The target is TsaB, the type 1 dimerization subunit of the tRNA (adenosine(37)-N6)-threonylcarbamoyltransferase complex from Candidatus Saccharibacteria.

Target sequence: MKLYLDTSTPQTILRLDETEYRIDLGNQLAEKLLQVLHQKLQENHADWTDISEITFMAGPGSFTGLRIGAAIVNTLADQLDIPLFKSTGEQVPVILPDYGRPANITPPKK

Starting minibinder sequence: GEEYLFEFEFKGDTFQVYLVLEDDDEDGVQDFTIKKIDSDGTIINSVFVVLKKSYDGDDIYYKVNFVIDGKAYYLKLRENEDGWSLVEVSEI

Predicted complex (target, then binder):
């Protein structure tokens, strides 16, 4: 079963194979995401060991949401020994979030 | 750097909780390390976790879901003037 996760906004997008869930976790992301994921796995007659790969939307987006989500998927992929992908399709050993920064930190020189 | 906070047992397993000192806490979360210890006192697994802060008077609560050794847990910690303590642990 393939897991896709996007925590870049207060509405978490969780997809198991072809079934997508949109869940308003808001500021409860850290304390509820895995509980909700487990409930959705059980609804599909599955458990943690049935997850075969994880794709994570690494950004840009919410600093807090991406940091919490990345920590969760990095730990989950490591502990289950499964491959981890960016939403671009690139396989990575660990997700490093892209928070999106302003481009004009340094004034231009002529 | 990590600061050892305390140790707890749950369903026959021993866990140690560490505070990560060099992290940025501006976003209402705090980084911790949770380490699983065998009967010889050896660290056999270690996970990095990001806990959400919430305030209640003089108490600060920290809540997280985490996975270690193929099991998922809910953890709630409390920090106050008396120190750090475990409020709740449960398996998901």
């Amino acid at each position: 079963m393939k897991l896709y996760l996007d925590t870049s906004t207060p509405q978490t997008i969780l997809r198991l194979d072809e079934t997508e869930y949109r869940i308003d976790l808001g500021n409860q992301l850290a304390e509820k995401l895995l509980q909700v994921l487990h409930q959705k796995l059980q609804e599909n007659h599955a458990d943690w060991t049935d997850i075969s790969e994880i794709t994570f939307m690494a950004g840009p987006g919410s600093f807090t949401g991406l940091r919490i989500g990345a920590a969760i998927v990095n730990t989950l992929a490591d502990q289950l020994d499964i491959p981890l992908f960016k939403s671009t399709g690139e396989q990575v050993p660990v997700i490093l979030p892209d928070y999106g920064r302003p481009a004009n930190i340094t004034p231009p020189k002529k | 750097g990590e600061e050892y906070l305390f140790e707890f047992e749950f369903k026959g397993d021993t866990f140690q909780v560490y505070l990560v000192l060099e992290d940025d806490d501006e976003d209402g979360v705090q980084d911790f390390t949770i380490k699983k210890i065998d009967s010889d006192g050896t660290i056999i697994n270690s996970v990095f976790v990001v806990l959400k802060k919430s305030y209640d008077g003089d108490d600060i609560y920290y809540k997280v879901n985490f996975v270690i050794d193929g099991k998922a847990y809910y953890l709630k910690l409390r920090e106050n003037e008396d120190g750090w303590s475990l409020v709740e642990v449960s398996e998901i």

All structures and binding outcomes here are computed predictions, not laboratory measurements.

Round 1 changes the binder's K to L at position 63 and I to E at position 92. K63 forms a salt bridge with target E31, and I92 rests against target Q35 and H38. Predicted binding is lower than for the starting design, which is retained. The variant has no reliable placement, plausibly because it gives up both a charge pair and a nonpolar contact.

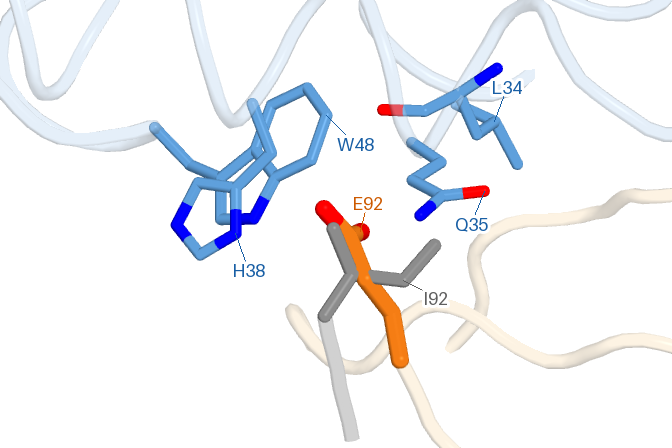
I to E at binder position 92 near target Q35 and H38, with the old side chain gray, the new one orange and target residues blue. Each close-up shows one of several predicted models, with close polar atoms joined by dashes; the discussion ignores those that don't recur across predictions.

Round 2 substitutes D to G at position 24, a loop site without steady target contact, and D to R at position 31, where the aspartate pairs with target R67. The computed consequence is a loss in complex formation, and neither substitution is kept. No dependable pose emerges; an arginine facing target R67 probably turns attraction into repulsion.

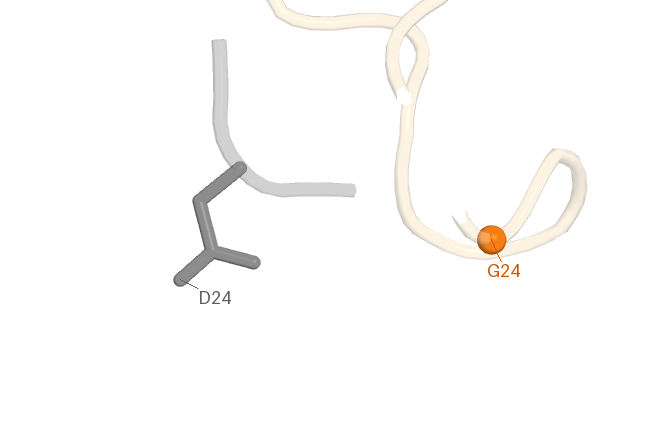
D to G at position 24, overlaid on the earlier pose, with no target residue close enough to draw.

Round 3 alters strand 5: N to M at position 65 and V to L at position 67. N65 hydrogen bonds to the target backbone at A30, E31, L34 and Q35, while V67 contacts target L76 and Q79. The complex is predicted to form less readily, so the starting design stays. The variant's placement is uncertain, but methionine cannot reproduce asparagine's side-chain hydrogen bonds, a likely cost.

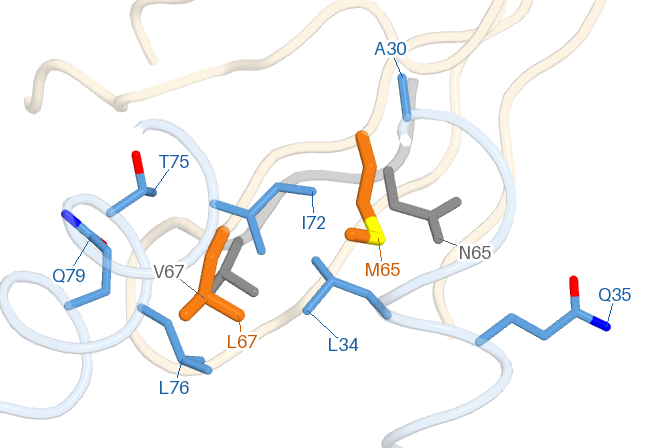
N to M at position 65 and V to L at position 67, overlaid on the earlier pose near target A30, L34 and L76.

Round 4 combines D to R at position 23, which has no steady target contact, with I to N at position 68, which grazes target Q79. The predicted verdict is an impaired binder, and the pair is dropped. The variant cannot be placed reliably, and the sparse original contacts do not explain why.

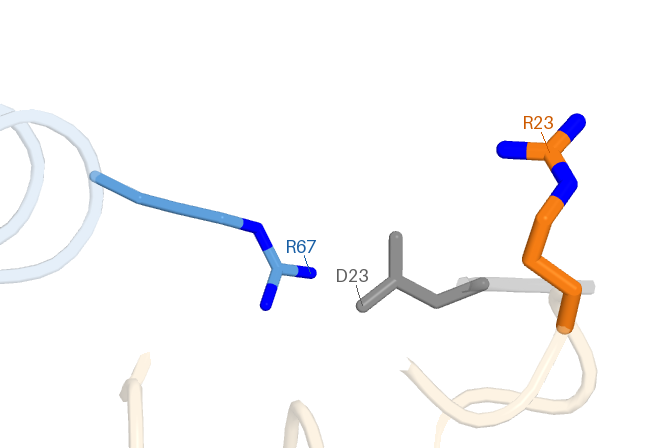
D to R at position 23, overlaid on the earlier pose near target R67.

Round 5 substitutes N to T at position 45 and I to D at position 92. N45 hydrogen bonds to target Q79, and I92 lies against target Q35 and H38. Modelled binding strength shrinks, leaving the starting design in place. The pose is unresolved. As in round 1, an acid may replace I92 poorly, though neither round isolates that change.

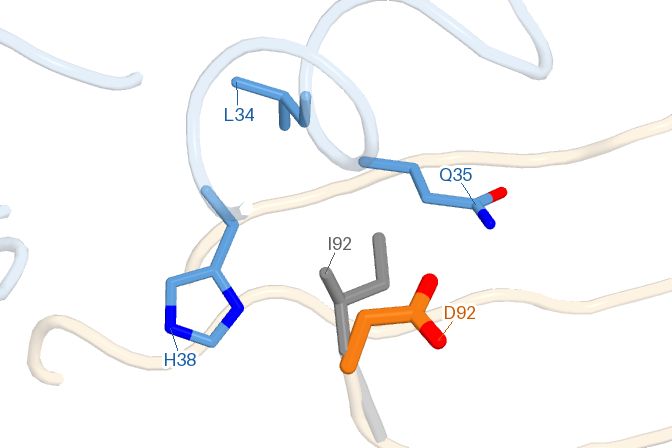
I to D at position 92, overlaid on the earlier pose near target L34, Q35 and H38.

Round 6 substitutes L to A at position 51 on strand 4 and V to T at position 64 on strand 5. L51 has no steady target contact, and V64 brushes target A30 and E31. Predicted binding is far higher, making this the best design so far. A51 and T64 touch the target only lightly, and binder N65 loses its bond to target Q35, so contacts do not explain the gain. Smaller or more polar side chains may let these strands seat better.

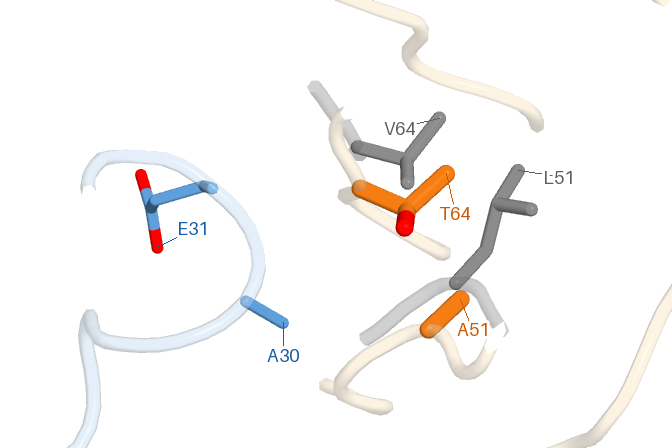
V to T at position 64 and L to A at position 51, beside target A30 and E31.

Round 7 changes two loop sites: D to I at position 25, which lacks steady target contact, and G to M at position 70, which grazes target W48. The computed result is little difference, and neither is adopted. I25 skims target F63 and R101, and M70 meets target T49 and L80. Packing lost by binder V47, V50 and V67 may offset these additions.

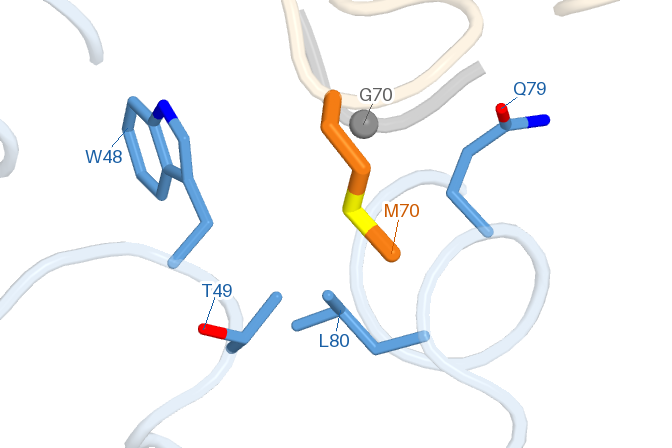
G to M at position 70, with target W48, T49, Q79 and L80.

Round 8 substitutes V to P at position 50 and A to G at position 51. V50 sits against target I68 and A71, and A51 brushes target A30. The modelled complex forms less readily, so the round 6 design stays. P50 keeps valine's partners, but G51 makes no steady contact and binder Y74 leaves target E31. Proline and glycine both suit strands poorly and may unsettle strand 4.

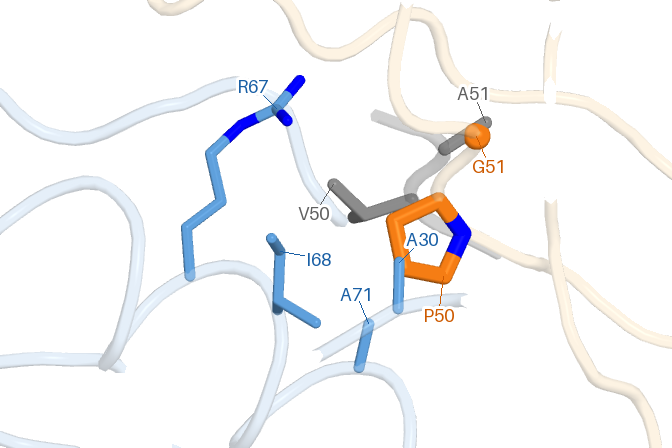
V to P at position 50 and A to G at position 51, with target A30, I68 and A71.

Round 9 pairs I to L at position 43, a loop site without steady target contact, with I to V at position 92, which now contacts target L34, Q35 and H38. The prediction is an impaired binder, and both are discarded. V92 still meets target Q35 and makes a backbone hydrogen bond with target H38, but packing against L34 and H38 is gone. Valine may be too short for this patch.

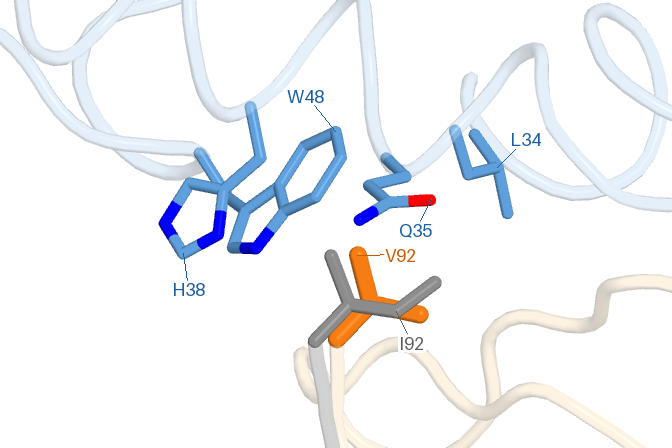
I to V at position 92, with target L34, Q35 and H38.

Round 10 substitutes K to L at position 52 and N to V at position 65. K52 skims target N27 and A30, while N65 bonds to the target backbone at A30, E31 and L34. Expected binding strength shrinks sharply, and the variant is set aside. It has no trustworthy pose, plausibly because valine lacks asparagine's hydrogen-bonding amide.

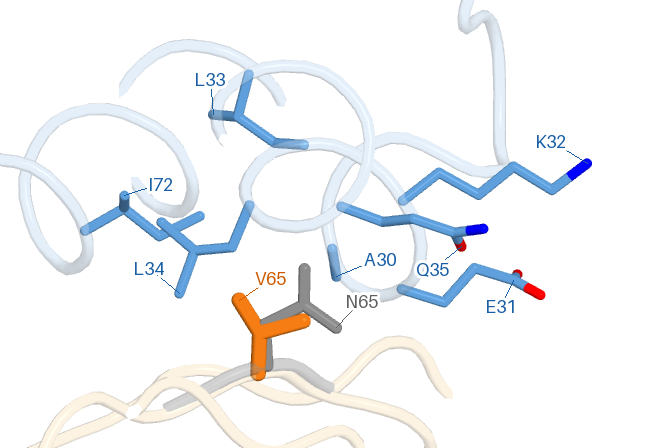
N to V at position 65, overlaid on the earlier pose near target A30, E31 and L34.

Round 11 substitutes N to Y at position 45 and V to W at position 47 on strand 4. N45 bonds to target Q79, and V47 contacts target T75 and Q79. Predicted binding is lower, and neither is kept. W47 retains both partners, but Y45 only grazes Q79. Binder V29 and Y74 lose packing and K63 loses its salt bridge, suggesting that the bulky rings shift the binder.

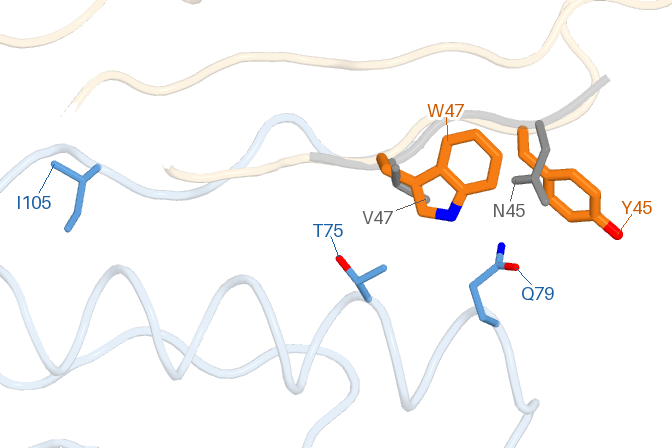
V to W at position 47 and N to Y at position 45, with target T75 and Q79.

Round 12 substitutes S to A at position 46, K to V at position 52 and V to L at position 67. S46 brushes target Q79, K52 skims target N27 and A30, and V67 contacts target L34, L76 and Q79. Complex formation shows a computed gain, and all three enter the best design so far. V52 settles against target A30, L67 spans target W48 and Q79, and binder N65 adds a bond to the backbone of target L33. Better nonpolar fit may contribute, though no substitution is isolated.

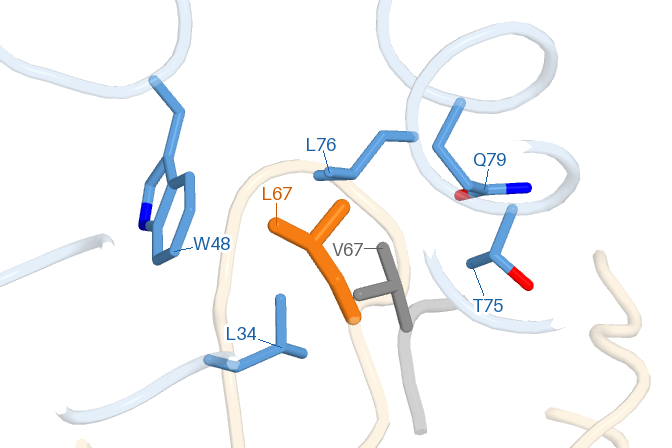
V to L at position 67, with target L34, W48, L76 and Q79.

Round 13 substitutes E to V at position 26 and F to W at position 48. E26 contacts target F63, while F48 contacts target A71 and shares a backbone hydrogen bond with target T75. The complex is predicted to form about as readily, so the round 12 design stays. V26 touches target F63 and R67, and the new tryptophan keeps the backbone bond but loses A71. These shifts may cancel.

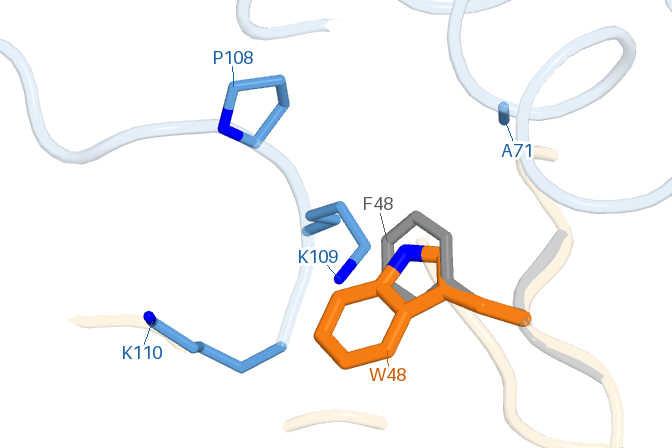
F to W at position 48, with target A71, P108, K109 and K110.

Round 14 substitutes F to T at position 48, V to A at position 50 and N to P at position 65. F48 and V50 together cover target I68 and A71, and N65 bonds to the target backbone. The predicted verdict is a severely impaired binder, which is not retained. No reliable pose is found. Proline lacks both a backbone NH and a side-chain amide, and the smaller strand 4 residues probably sacrifice packing too.

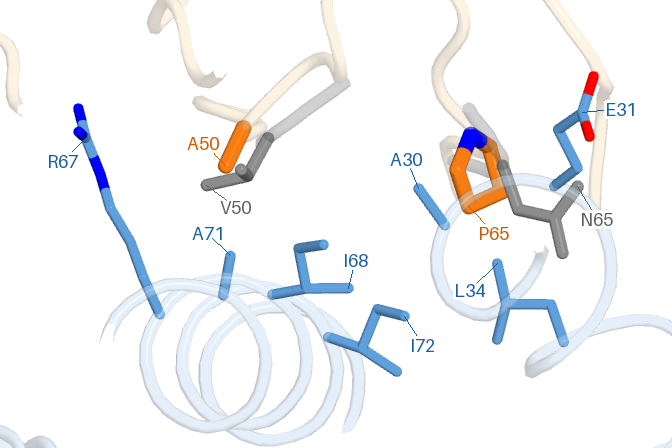
N to P at position 65 and V to A at position 50, with target A30, L34, I68 and A71.

Round 15 substitutes D to L at position 23 and G to F at position 70, loop sites that graze target K109 and W48, respectively. Modelled binding strength shrinks, and both are dropped. F70 reaches target T49, Q79 and L80, but binder V47 loses target Q79 and binder F48 loses its bond to target T75. As in round 7, bulk here may displace strand 4.

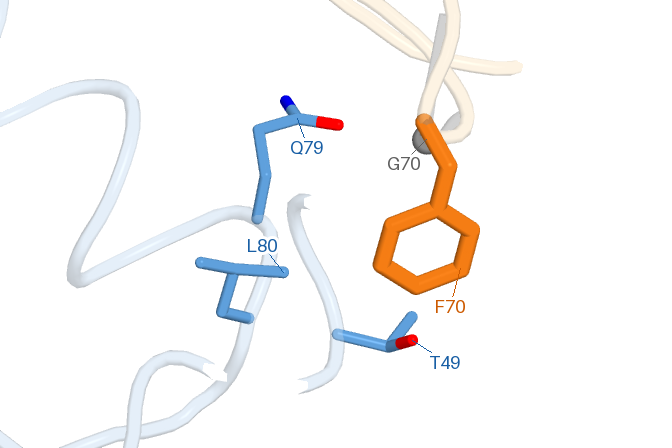
G to F at position 70, with target T49, Q79 and L80.

Round 16 substitutes V to K at position 52 and L to F at position 67. V52 rests on target A30, and L67 contacts target W48 and Q79. Predicted binding is higher, and both carry forward. K52 makes only light contact, whereas F67 engages target W48, L76, Q79 and L80, and binder A72 gains target L34. The ring probably fills this largely nonpolar patch better, although it is not tested alone.

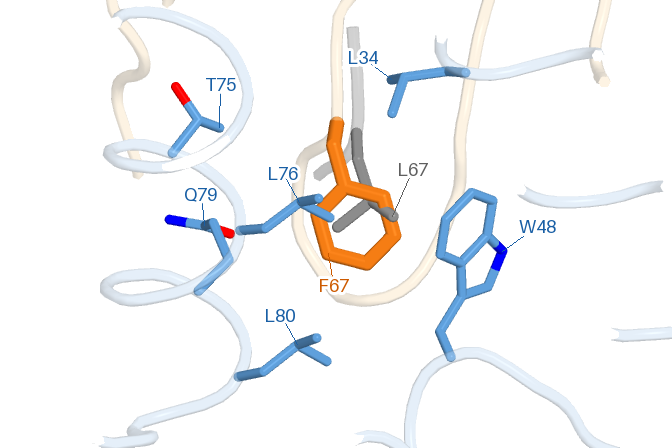
L to F at position 67, with target W48, L76, Q79 and L80.

Round 17 substitutes D to Y at position 31, N to Q at position 65 and A to Q at position 72. D31 pairs with target R67, N65 bonds to the target backbone, and A72 contacts target L34 and W48. The computed consequence is a large loss, and none is kept. Y31 hydrogen bonds to target R67, Q65 to target Q35 and Q72 to target H38. However, the backbone bond to target A30, the salt bridges from binder positions 31 and 63, and much of binder I92's packing disappear. The larger side chains may pry apart a close fit.

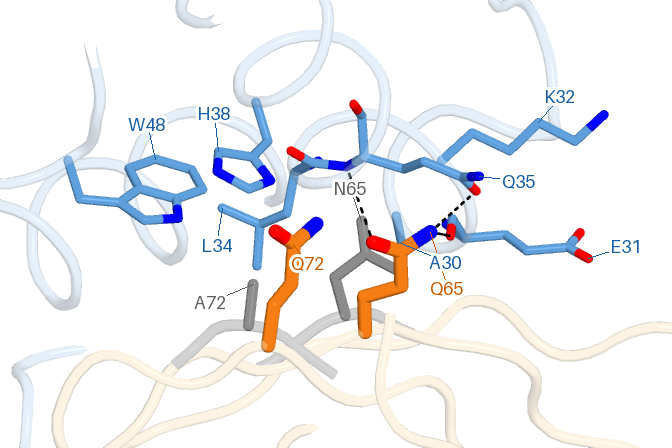
N to Q at position 65 and A to Q at position 72, with target E31, L34, Q35 and H38.

The best design overall comes from round 16 and is predicted to bind far better than the start, from which it differs by A46, A51, T64 and F67.

Final sequence: GEEYLFEFEFKGDTFQVYLVLEDDDEDGVQDFTIKKIDSDGTIINAVFVVAKKSYDGDDIYYKTNFFIDGKAYYLKLRENEDGWSLVEVSEI

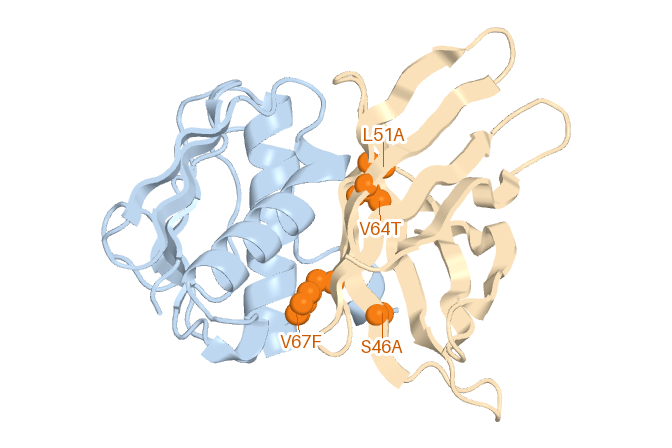
The final complex, with the target pale blue, the binder pale orange and side chains that differ from the start as orange spheres.

The predictions favor a binder that lays strands 4 and 5 against the target's helices. They prefer asparagine at position 65, bonding to the target backbone around A30 to L34, and phenylalanine at position 67, against target W48, L76 and L80. Binder D31 and K63 complement the charges of target R67 and E31, and binder N45 bonds to target Q79. Binder V47, F48, V50, A72 and I92 supply nonpolar packing, while A51 and T64 are favored together despite little contact.

Because substitutions come in groups, each single-position preference is an inference. On that basis, the predictions disfavor replacing N65, even with glutamine, breaking the charge pairs, shortening or charging I92, and putting proline with glycine into strand 4. Large side chains at positions 45, 47 and 70 bring no predicted benefit and coincide with lost contacts elsewhere.